User: The target is a DUF4376 domain-containing protein from Vibrionales.

Target sequence: MISWPSLVKLDGDDELIYVASEQDFQAECSDMILGDDDHLIDSEGDSYSLKSHSNQLSLAKRADQYSVESVTKLIRNHEFQKAEVCLMKIHFLTIEEAIQSLAFERR

Starting nanobody, numbered sequentially along the chain: QVQLVESGGGLVQAGGSLRLSCAASGFTISDAIMAWYRQAPGKEREWVAAINKGGNITKYADSVKGRFTISRDNAKNTVYLQMNSLKPEDTAVYYCYVFDEVDYWGQGTQVTVSA

The two are predicted to dock like this:
Amino acid sequence: MISWPSLVKLDGDDELIYVASEQDFQAECSDMILGDDDHLIDSEGDSYSLKSHSNQLSLAKRADQYSVESVTKLIRNHEFQKAEVCLMKIHFLTIEEAIQSLAFERR
Amino acid sequence: QVQLVESGGGLVQAGGSLRLSCAASGFTISDAIMAWYRQAPGKEREWVAAINKGGNITKYADSVKGRFTISRDNAKNTVYLQMNSLKPEDTAVYYCYVFDEVDYWGQGTQVTVSA
């Protein structure tokens, strides 16, 4: 069971994709070309591999577990690409809070 | 043990150059954003420069743009700050900082620029 919201991390890309729900996941990602190391990270820190078969997306749970610290590192890398440089102020208490911080970019 | 050790500081005349090094041990920097900060006597520590893990994106405080260059050599586990056209107001203790899952400060190296 995936805990929403979640992030999609594409291997080799520091830009993260915020996904609010299963519906948003299918809408955002169904047309993407996905590599073996691309994955979704949910609000509990569980990660899932992404597979596309005939325009259908499926998720398989990976062994890797994220902490709030490792998600925060991803957020900092994401923010560094944008002209926002105050990385020391980027801290979160929970993975869900960290993921939610990217929701404002959609608005 | 994780450690960041700065070197290359010293006394230099205005207009001169110095190159600072920050060597990491106990972890690899290849996966982390690295930064330089500085603190002048009686002032708050201020950000100077930062570089992403791949080395292709660099950012600078306005006060040092065009004079300072941050670089990294991941094979040597080291970050550099090339400081050119130094001014007396650049006098400070310079600190290396890592943005990883656990953040660390270096011990600092003194840079003194005389008129």
């Amino acid at each position: 069971m995936i805990s929403w919201p979640s992030l999609v991390k594409l291997d080799g890309d520091d830009e993260l994709i915020y996904v609010a729900s299963e519906q948003d996941f299918q809408a955002e990602c169904s047309d993407m070309i996905l590599g073996d190391d691309d994955h979704l990270i949910d609000s509990e820190g569980d990660s899932y591999s992404l597979k596309s078969h005939s325009n259908q997306l499926s998720l398989a749970k990976r062994a890797d577990q994220y902490s709030v610290e490792s998600v925060t590192k991803l957020i900092r890398n994401h923010e560094f690409q944008k002209a926002e440089v105050c990385l020391m102020k980027i801290h979160f208490l929970t993975i869900e809070e960290a993921i939610q911080s990217l929701a404002f970019e959609r608005r | 043990q994780v450690q960041l050790v700065e070197s290359g500081g010293g006394l230099v005349q205005a207009g001169g150059s110095l190159r600072l090094s920050c060597a990491a041990s106990g972890f690899t920097i290849s996966d982390a954003i690295m930064a330089w900060y500085r603190q002048a006597p009686g002032k708050e520590r201020e950000w100077v420069a930062a570089i992403n893990k791949g080395g292709n994106i660099t950012k600078y405080a306005d006060s040092v743009k065009g004079r300072f260059t941050i670089s990294r050599d991941n094979a040597k586990n080291t970050v550099y700050l090339q400081m050119n056209s130094l001014k007396p107001e650049d006098t400070a203790v310079y600190y290396c900082y890592v943005f990883d899952e656990v953040d660390y400060w270096g011990q600092g190296t003194q840079v003194t620029v005389s008129a």

Advisor: All structures and binding outcomes here are computed by a model rather than measured.

User: What happens if the nanobody's CDR3 takes phenylalanine 99 to tryptophan, glutamate 101 to valine and aspartate 103 to glutamine? On the target, Phe99 touches Arg76, Leu87 and Met88, Glu101 touches Glu69 and Ser70, and Asp103 forms a salt bridge with Arg76.

Advisor: Predicted affinity decreases sharply, and the starting design remains the baseline. The model cannot place this nanobody reliably, so its contacts are unknown. Tryptophan may be too bulky, but any of the mutations could be responsible.

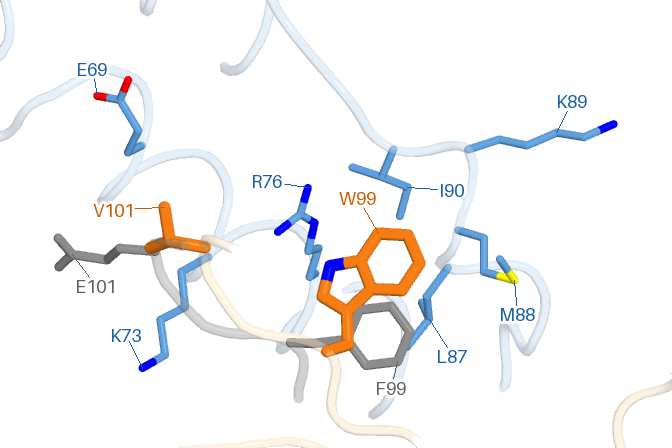
Phenylalanine 99 to tryptophan and glutamate 101 to valine near the target's Glu69, Arg76, Leu87 and Met88, with old side chains gray, new ones orange and target residues blue. Each close-up shows one of several predicted models, with close polar atoms joined by dashes; the description keeps to bonds found in a majority of the models.

User: What about alanine 32 to aspartate, lysine 59 to tyrosine and aspartate 103 to leucine? Ala32 in CDR1 has no steady partner. Lys59 in CDR2 touches the target's Phe80 and Val85 and hydrogen-bonds to the backbone of Phe80 and Lys82, while Asp103 pairs with Arg76.

Advisor: This design comes out ahead in the prediction and becomes the baseline. Asp32 gains a salt bridge with the target's Lys73. Tyr59 hydrogen-bonds to the backbone of Phe80 and Ala83 and rests against both, as well as Val85. Leu103 touches Arg76 without a salt bridge. Elsewhere, the binder's Ile57 loses the target's Gln81, and Asp100 sits less snugly against Lys73 while keeping its salt bridge. The added charge pair and a ring on a nonpolar patch are both plausible gains, though their effects cannot be separated.

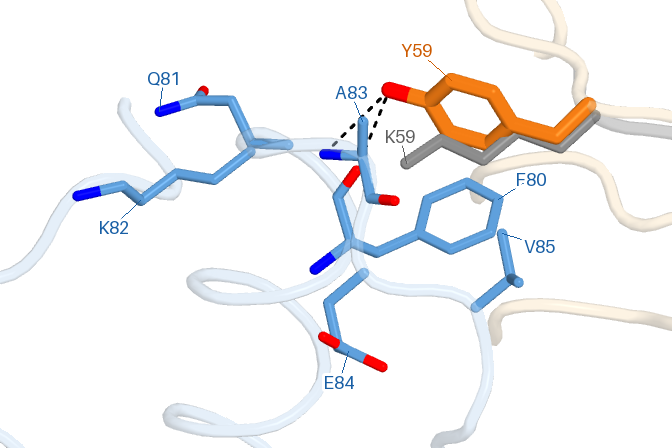
Lysine 59 to tyrosine beside the target's Phe80, Ala83 and Val85.

User: Next come tyrosine 59 to isoleucine and aspartate 100 to glutamate. Tyr59 has those backbone hydrogen bonds, and Asp100 pairs with the target's Lys73.

Advisor: The design ranks far worse, with no trustworthy binding geometry. Isoleucine has no side-chain group for hydrogen bonding, which may matter, although the longer acid could also fit poorly.

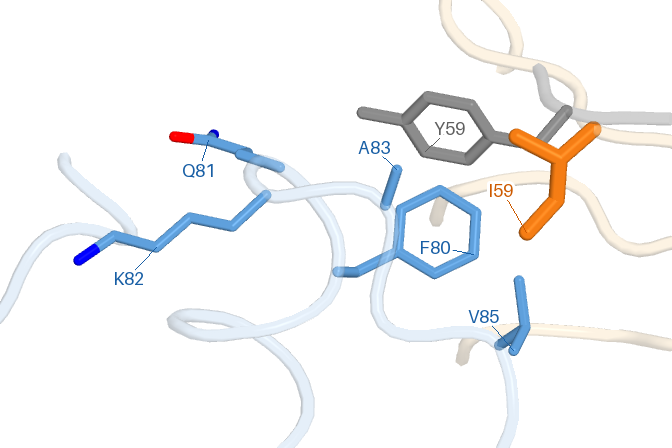
Tyrosine 59 to isoleucine near the target's Phe80, Ala83 and Val85.

User: How about isoleucine 33 to asparagine, phenylalanine 99 to methionine and glutamate 101 to aspartate? Ile33 in CDR1 lies against the target's Asn77, Phe80 and Leu87, Phe99 also reaches Leu87, and Glu101 meets Glu69 and Ser70.

Advisor: Predicted affinity is much lower, and the placement is uncertain. Adding polarity and removing a ring around the target's Leu87 could disrupt a shared hydrophobic contact.

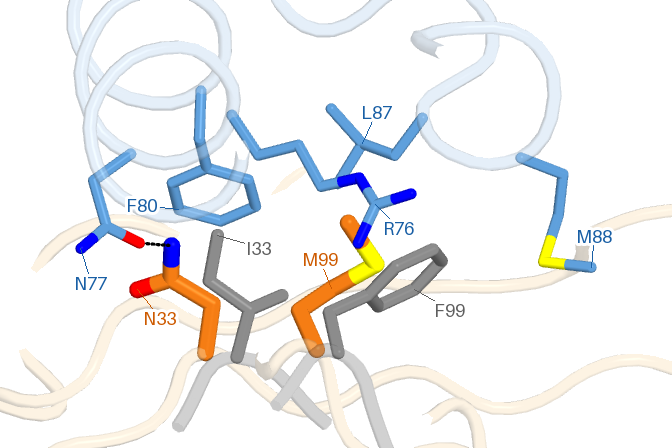
Phenylalanine 99 to methionine and isoleucine 33 to asparagine near the target's Phe80, Leu87 and Met88.

User: And lysine 53 to threonine with glutamate 101 to tyrosine? Lys53 in CDR2 forms a salt bridge with the target's Asp14, and Glu101 sits by Glu69 and Ser70.

Advisor: The pair is predicted to be very harmful, and no dependable complex emerges. Threonine cannot form that salt bridge, and tyrosine may crowd its neighbors.

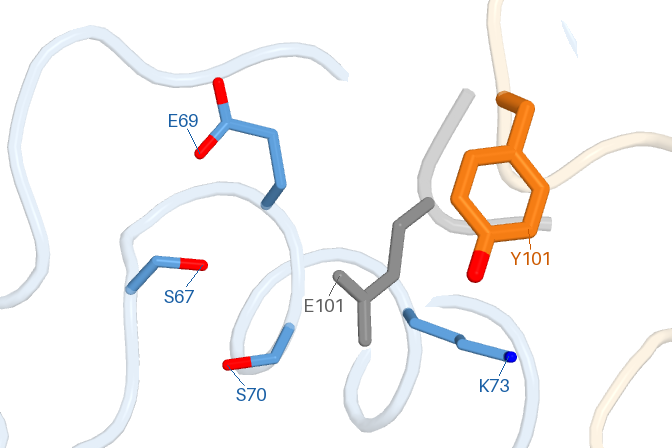
Glutamate 101 to tyrosine near the target's Glu69, Ser70 and Lys73.

User: What of aspartate 32 to glutamate and tyrosine 59 to tryptophan? Asp32 pairs with the target's Lys73, and Tyr59 covers Phe80, Ala83 and Val85.

Advisor: They put the design far behind in the prediction, without a clear docking arrangement. Charge and aromatic character are preserved, so extra size or the missing hydroxyl may be the trouble.

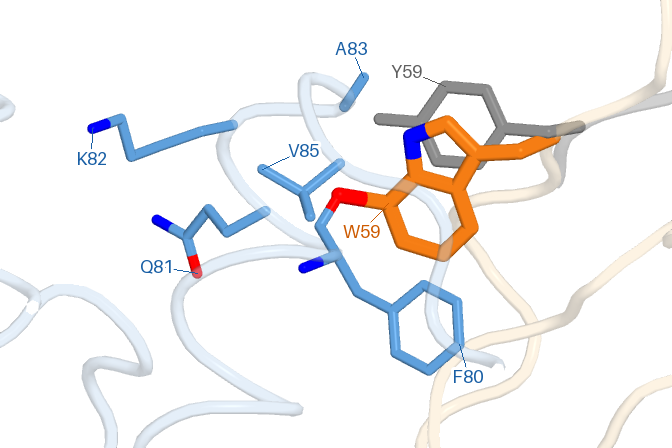
Tyrosine 59 to tryptophan near the target's Phe80, Ala83 and Val85.

User: Suppose aspartate 32 to glutamate comes with alanine 50 to tyrosine and glutamate 101 to glutamine. On the target, the original residues contact Lys73, Phe80, and Glu69 with Ser70, respectively.

Advisor: Predicted affinity decreases steeply, and the new contacts are unresolved. Ala50 in CDR2 already touches the target's Phe80, so there may be no room for a ring.

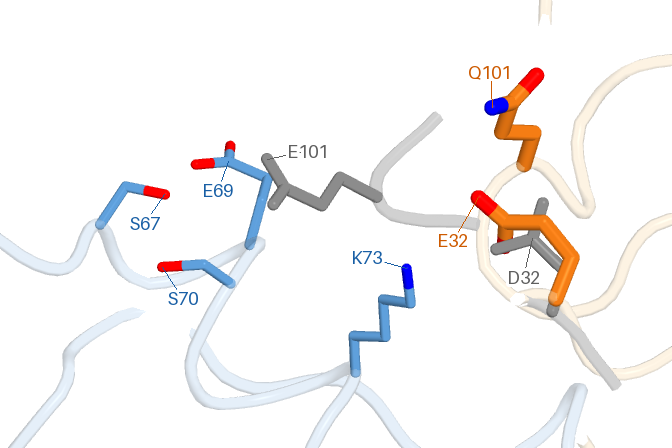
Glutamate 101 to glutamine and aspartate 32 to glutamate, overlaid on the earlier design's pose near the target's Glu69, Ser70 and Lys73.

User: What do asparagine 52 to serine and leucine 103 to phenylalanine do? Asn52 in CDR2 touches the target's Phe80, and Leu103 touches Arg76.

Advisor: This combination ranks much worse and has no well-defined pose. Serine might fall short of Phe80, or the new ring might fit awkwardly beside Arg76.

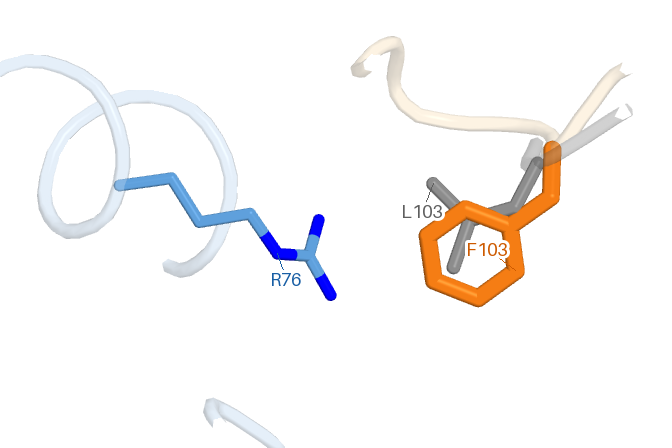
Leucine 103 to phenylalanine beside the target's Arg76.

User: Consider tyrosine 59 to lysine with phenylalanine 99 to methionine. Tyr59 meets the target's Phe80, Ala83 and Val85, while Phe99 meets Arg76, Leu87 and Met88.

Advisor: Here predicted affinity is far lower, and the model settles on no reliable interface. Both rings give way to flexible chains, which probably cover these surfaces less well.

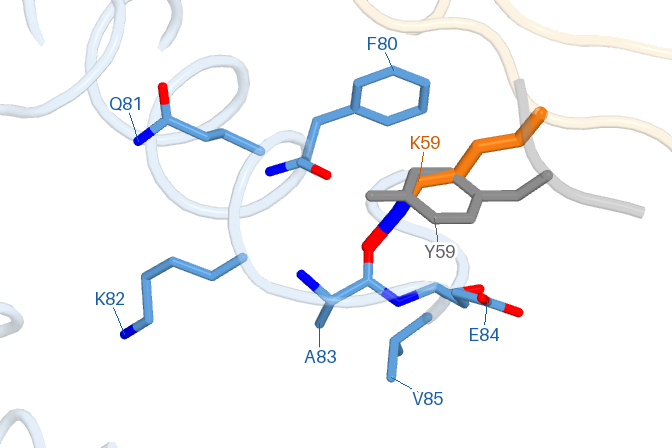
Tyrosine 59 to lysine near the target's Phe80, Ala83 and Val85.

User: How do isoleucine 51 to valine and leucine 103 to lysine fare? Ile51 in CDR2 only grazes the target's Phe80, and Leu103 rests on Arg76.

Advisor: They are predicted to be strongly harmful, leaving the pose in doubt. Repulsion between lysine and the target's Arg76 is plausible, though valine could also disturb the nanobody's own core.

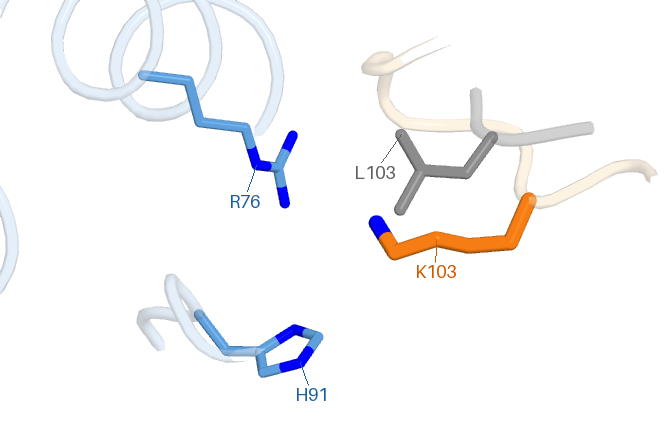
Leucine 103 to lysine, overlaid on the earlier design's pose near the target's Arg76 and His91.

User: What about phenylalanine 99 to serine and aspartate 100 to proline? Phe99 contacts the target's Arg76, Leu87 and Met88, and Asp100 pairs with Lys73.

Advisor: The design comes out a long way behind in the prediction, with no credible placement. Serine gives up a large hydrophobic surface, and proline may reshape CDR3.

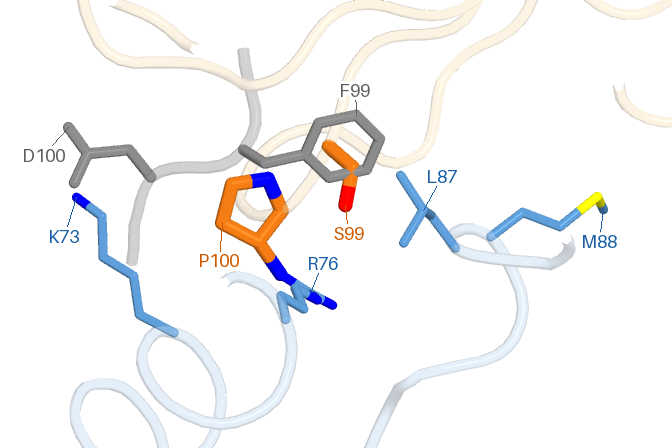
Phenylalanine 99 to serine and aspartate 100 to proline near the target's Lys73, Arg76, Leu87 and Met88.

User: And isoleucine 57 to tyrosine with tyrosine 59 to arginine? Ile57 in CDR2 brushes the target's Phe80, while Tyr59 hydrogen-bonds to the backbone of Phe80 and Ala83.

Advisor: Together they are predicted to be harmless, ranking about level with the baseline, which stays. Arg59 touches the target's Phe80 and Val85 without those hydrogen bonds, but Tyr57 now lies against Phe80 and bonds to its backbone. One tyrosine may be compensating for the other.

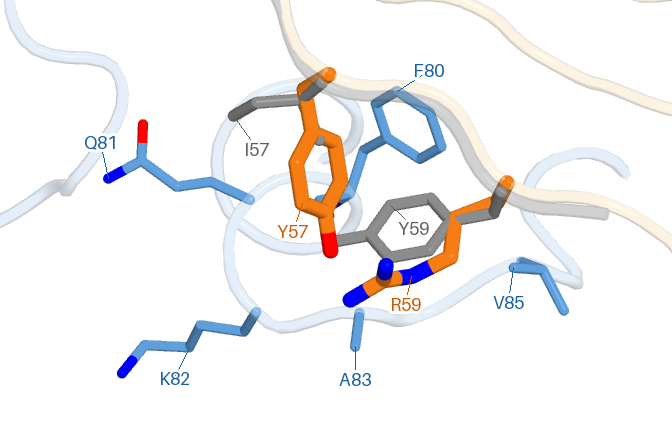
Tyrosine 59 to arginine and isoleucine 57 to tyrosine near the target's Phe80, Gln81 and Val85.

User: What if threonine 28 to serine accompanies tyrosine 59 to lysine? Thr28 in CDR1 has no steady target contact, and Tyr59 sits on the target's Phe80, Ala83 and Val85.

Advisor: Predicted affinity decreases greatly, and the binding mode is unclear. Losing the tyrosine is the likelier cause, since Thr28 contributes little directly. The starting design also has Lys59, so its effect may depend on the surrounding residues.

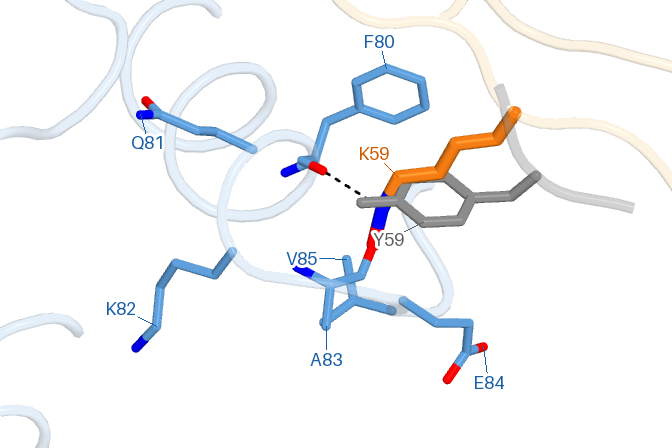
Tyrosine 59 to lysine beside the target's Phe80 through Val85.

User: How about isoleucine 33 to tryptophan and phenylalanine 99 to methionine? Ile33 touches the target's Asn77, Phe80 and Leu87, and Phe99 touches Arg76, Leu87 and Met88.

Advisor: That design ranks far worse and cannot be positioned with confidence. Both replacements are hydrophobic, which suggests that shape also matters around the target's Leu87.

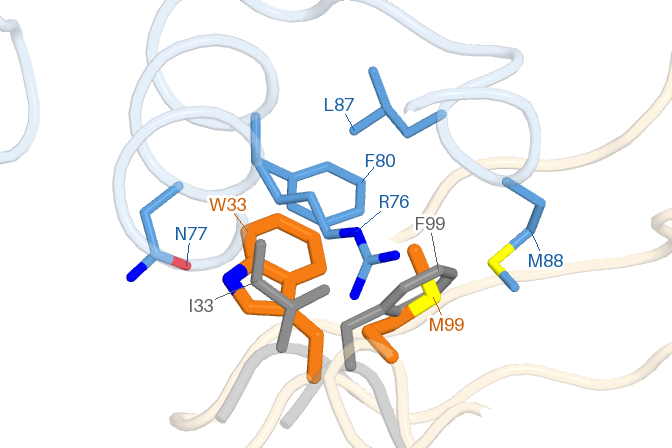
Isoleucine 33 to tryptophan and phenylalanine 99 to methionine near the target's Asn77, Phe80, Leu87 and Met88.

User: Take isoleucine 33 to leucine, tyrosine 59 to lysine and leucine 103 to aspartate. On the target, Ile33 touches Asn77, Phe80 and Leu87, Tyr59 touches Phe80, Ala83 and Val85, and Leu103 touches Arg76.

Advisor: Predicted affinity is much lower, although the model does give a usable pose. Leu33 trades the target's Leu87 for Arg76. Lys59 keeps the backbone hydrogen bonds but contacts Glu84 instead of Val85, and the binder's framework Trp47 loses Val85 too. Asp103 regains its salt bridge with Arg76. Those polar bonds apparently cannot make up for the lost hydrophobic contacts.

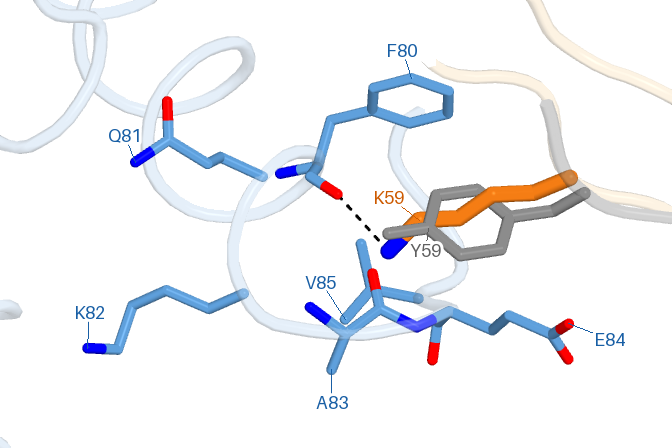
Tyrosine 59 to lysine near the target's Phe80, Ala83, Glu84 and Val85.

User: What about asparagine 56 to serine and aspartate 100 to alanine? Asn56 in CDR2 has no steady partner, and Asp100 forms a salt bridge with the target's Lys73.

Advisor: Predicted affinity increases, making this the new baseline. Ser56 has no steady contact either, and Ala100 only skims the target's Lys73 and Arg76. The contacts do not explain the gain, but the binder's Asp31 and Asp32 already pair with Lys73, so another acid may be redundant.

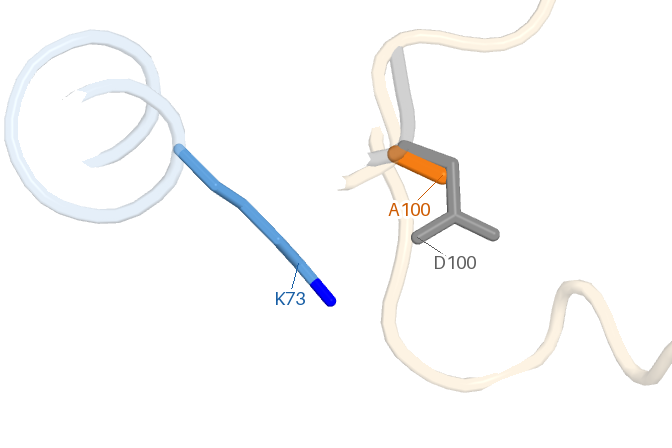
Aspartate 100 to alanine beside the target's Lys73.

User: And lysine 53 to arginine with phenylalanine 99 to valine? Lys53 pairs with the target's Asp14, and Phe99 lies against Arg76, Leu87 and Met88.

Advisor: These mutations leave the design far behind in the prediction, with its contacts undetermined. Arginine preserves the charge, so suspicion falls more on valine, which may be too small to replace the ring.

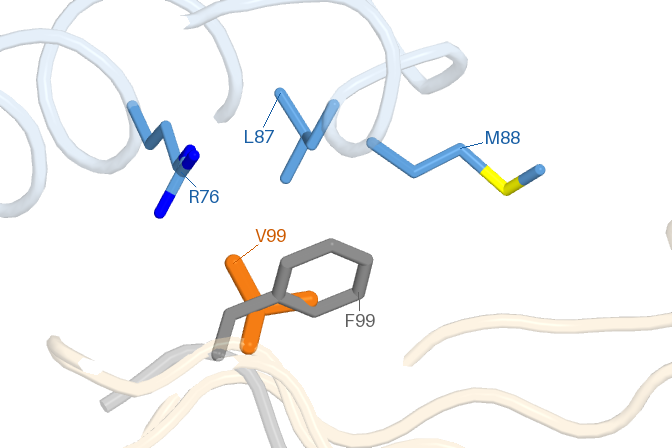
Phenylalanine 99 to valine near the target's Arg76, Leu87 and Met88.

User: What do glycine 54 to asparagine and tyrosine 97 to phenylalanine do? Gly54 in CDR2 makes no steady contact, and Tyr97 in CDR3 touches the target's Met88.

Advisor: The design ranks better and takes over as the baseline. Asn54 finds no steady partner, and Phe97 still touches Met88, so the contacts offer no explanation. Dropping a hydroxyl may suit the nonpolar methionine, or Asn54 may influence its loop.

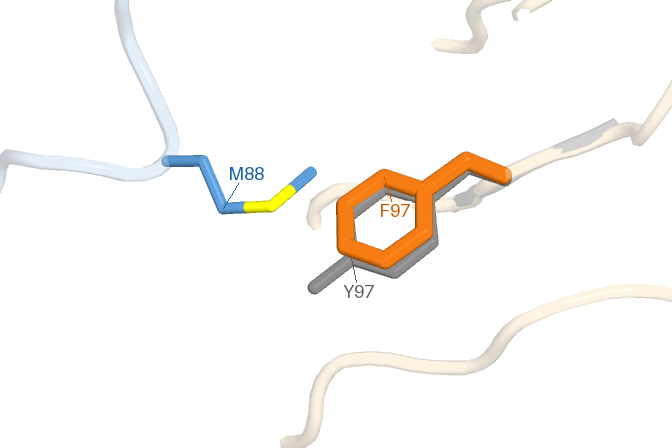
Tyrosine 97 to phenylalanine beside the target's Met88.

User: How about isoleucine 33 to leucine, alanine 50 to lysine and alanine 100 to valine? Ile33 touches the target's Asn77, Phe80 and Leu87, Ala50 touches Phe80, and Ala100 lightly meets Lys73 and Arg76.

Advisor: The set is predicted to be very harmful and yields no convincing pose, so the baseline stands. Lysine may force bulk and charge against Phe80, and Leu33 may again miss Leu87.

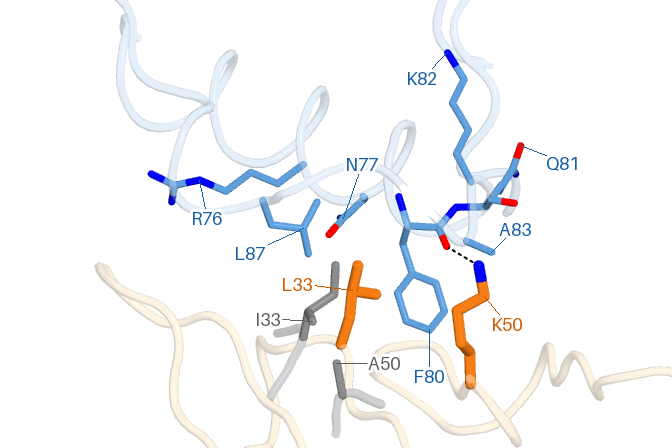
Isoleucine 33 to leucine and alanine 50 to lysine near the target's Asn77, Phe80 and Leu87.

User: Which design is best overall, and what does this target want?

Advisor: The best carries Asp32, Asn54, Ser56, Tyr59, Phe97, Ala100 and Leu103. It ranks far better than the start, and its predicted interface is confident.

Final sequence: QVQLVESGGGLVQAGGSLRLSCAASGFTISDDIMAWYRQAPGKEREWVAAINKNGSITYYADSVKGRFTISRDNAKNTVYLQMNSLKPEDTAVYYCFVFAEVLYWGQGTQVTVSA

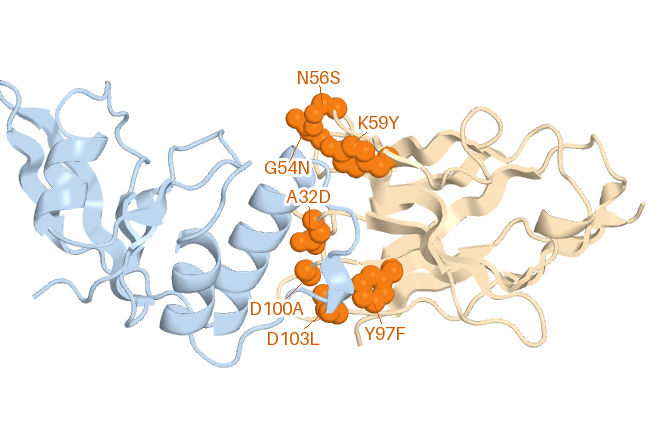
The final complex, with the target pale blue, the binder pale orange and side chains that differ from the start as orange spheres.

The predictions favor close coverage of the target's Phe80, Val85, Leu87 and Met88. On the binder, Ile33 and Phe99 share Leu87, while Phe97, Phe99 and the framework's Tyr37 and Trp105 surround Met88. The small Ala50 joins Asn52 and Ile57 at Phe80. Tyr59 combines backbone hydrogen bonds with a ring that, like Trp47, contacts Val85.

Around that patch, the favored design places Asp31 and Asp32 at the target's Lys73, Lys53 at Asp14, Glu101 by Glu69 and Ser70, and Leu103 against Arg76. Position 100 needs no acid.

The predictions argue against replacing the binder's Ile33 or Phe99, enlarging Ala50, putting a positive charge at 103, or giving up Tyr59 without another tyrosine nearby. Every design combines mutations, so these preferences for individual positions remain inferences.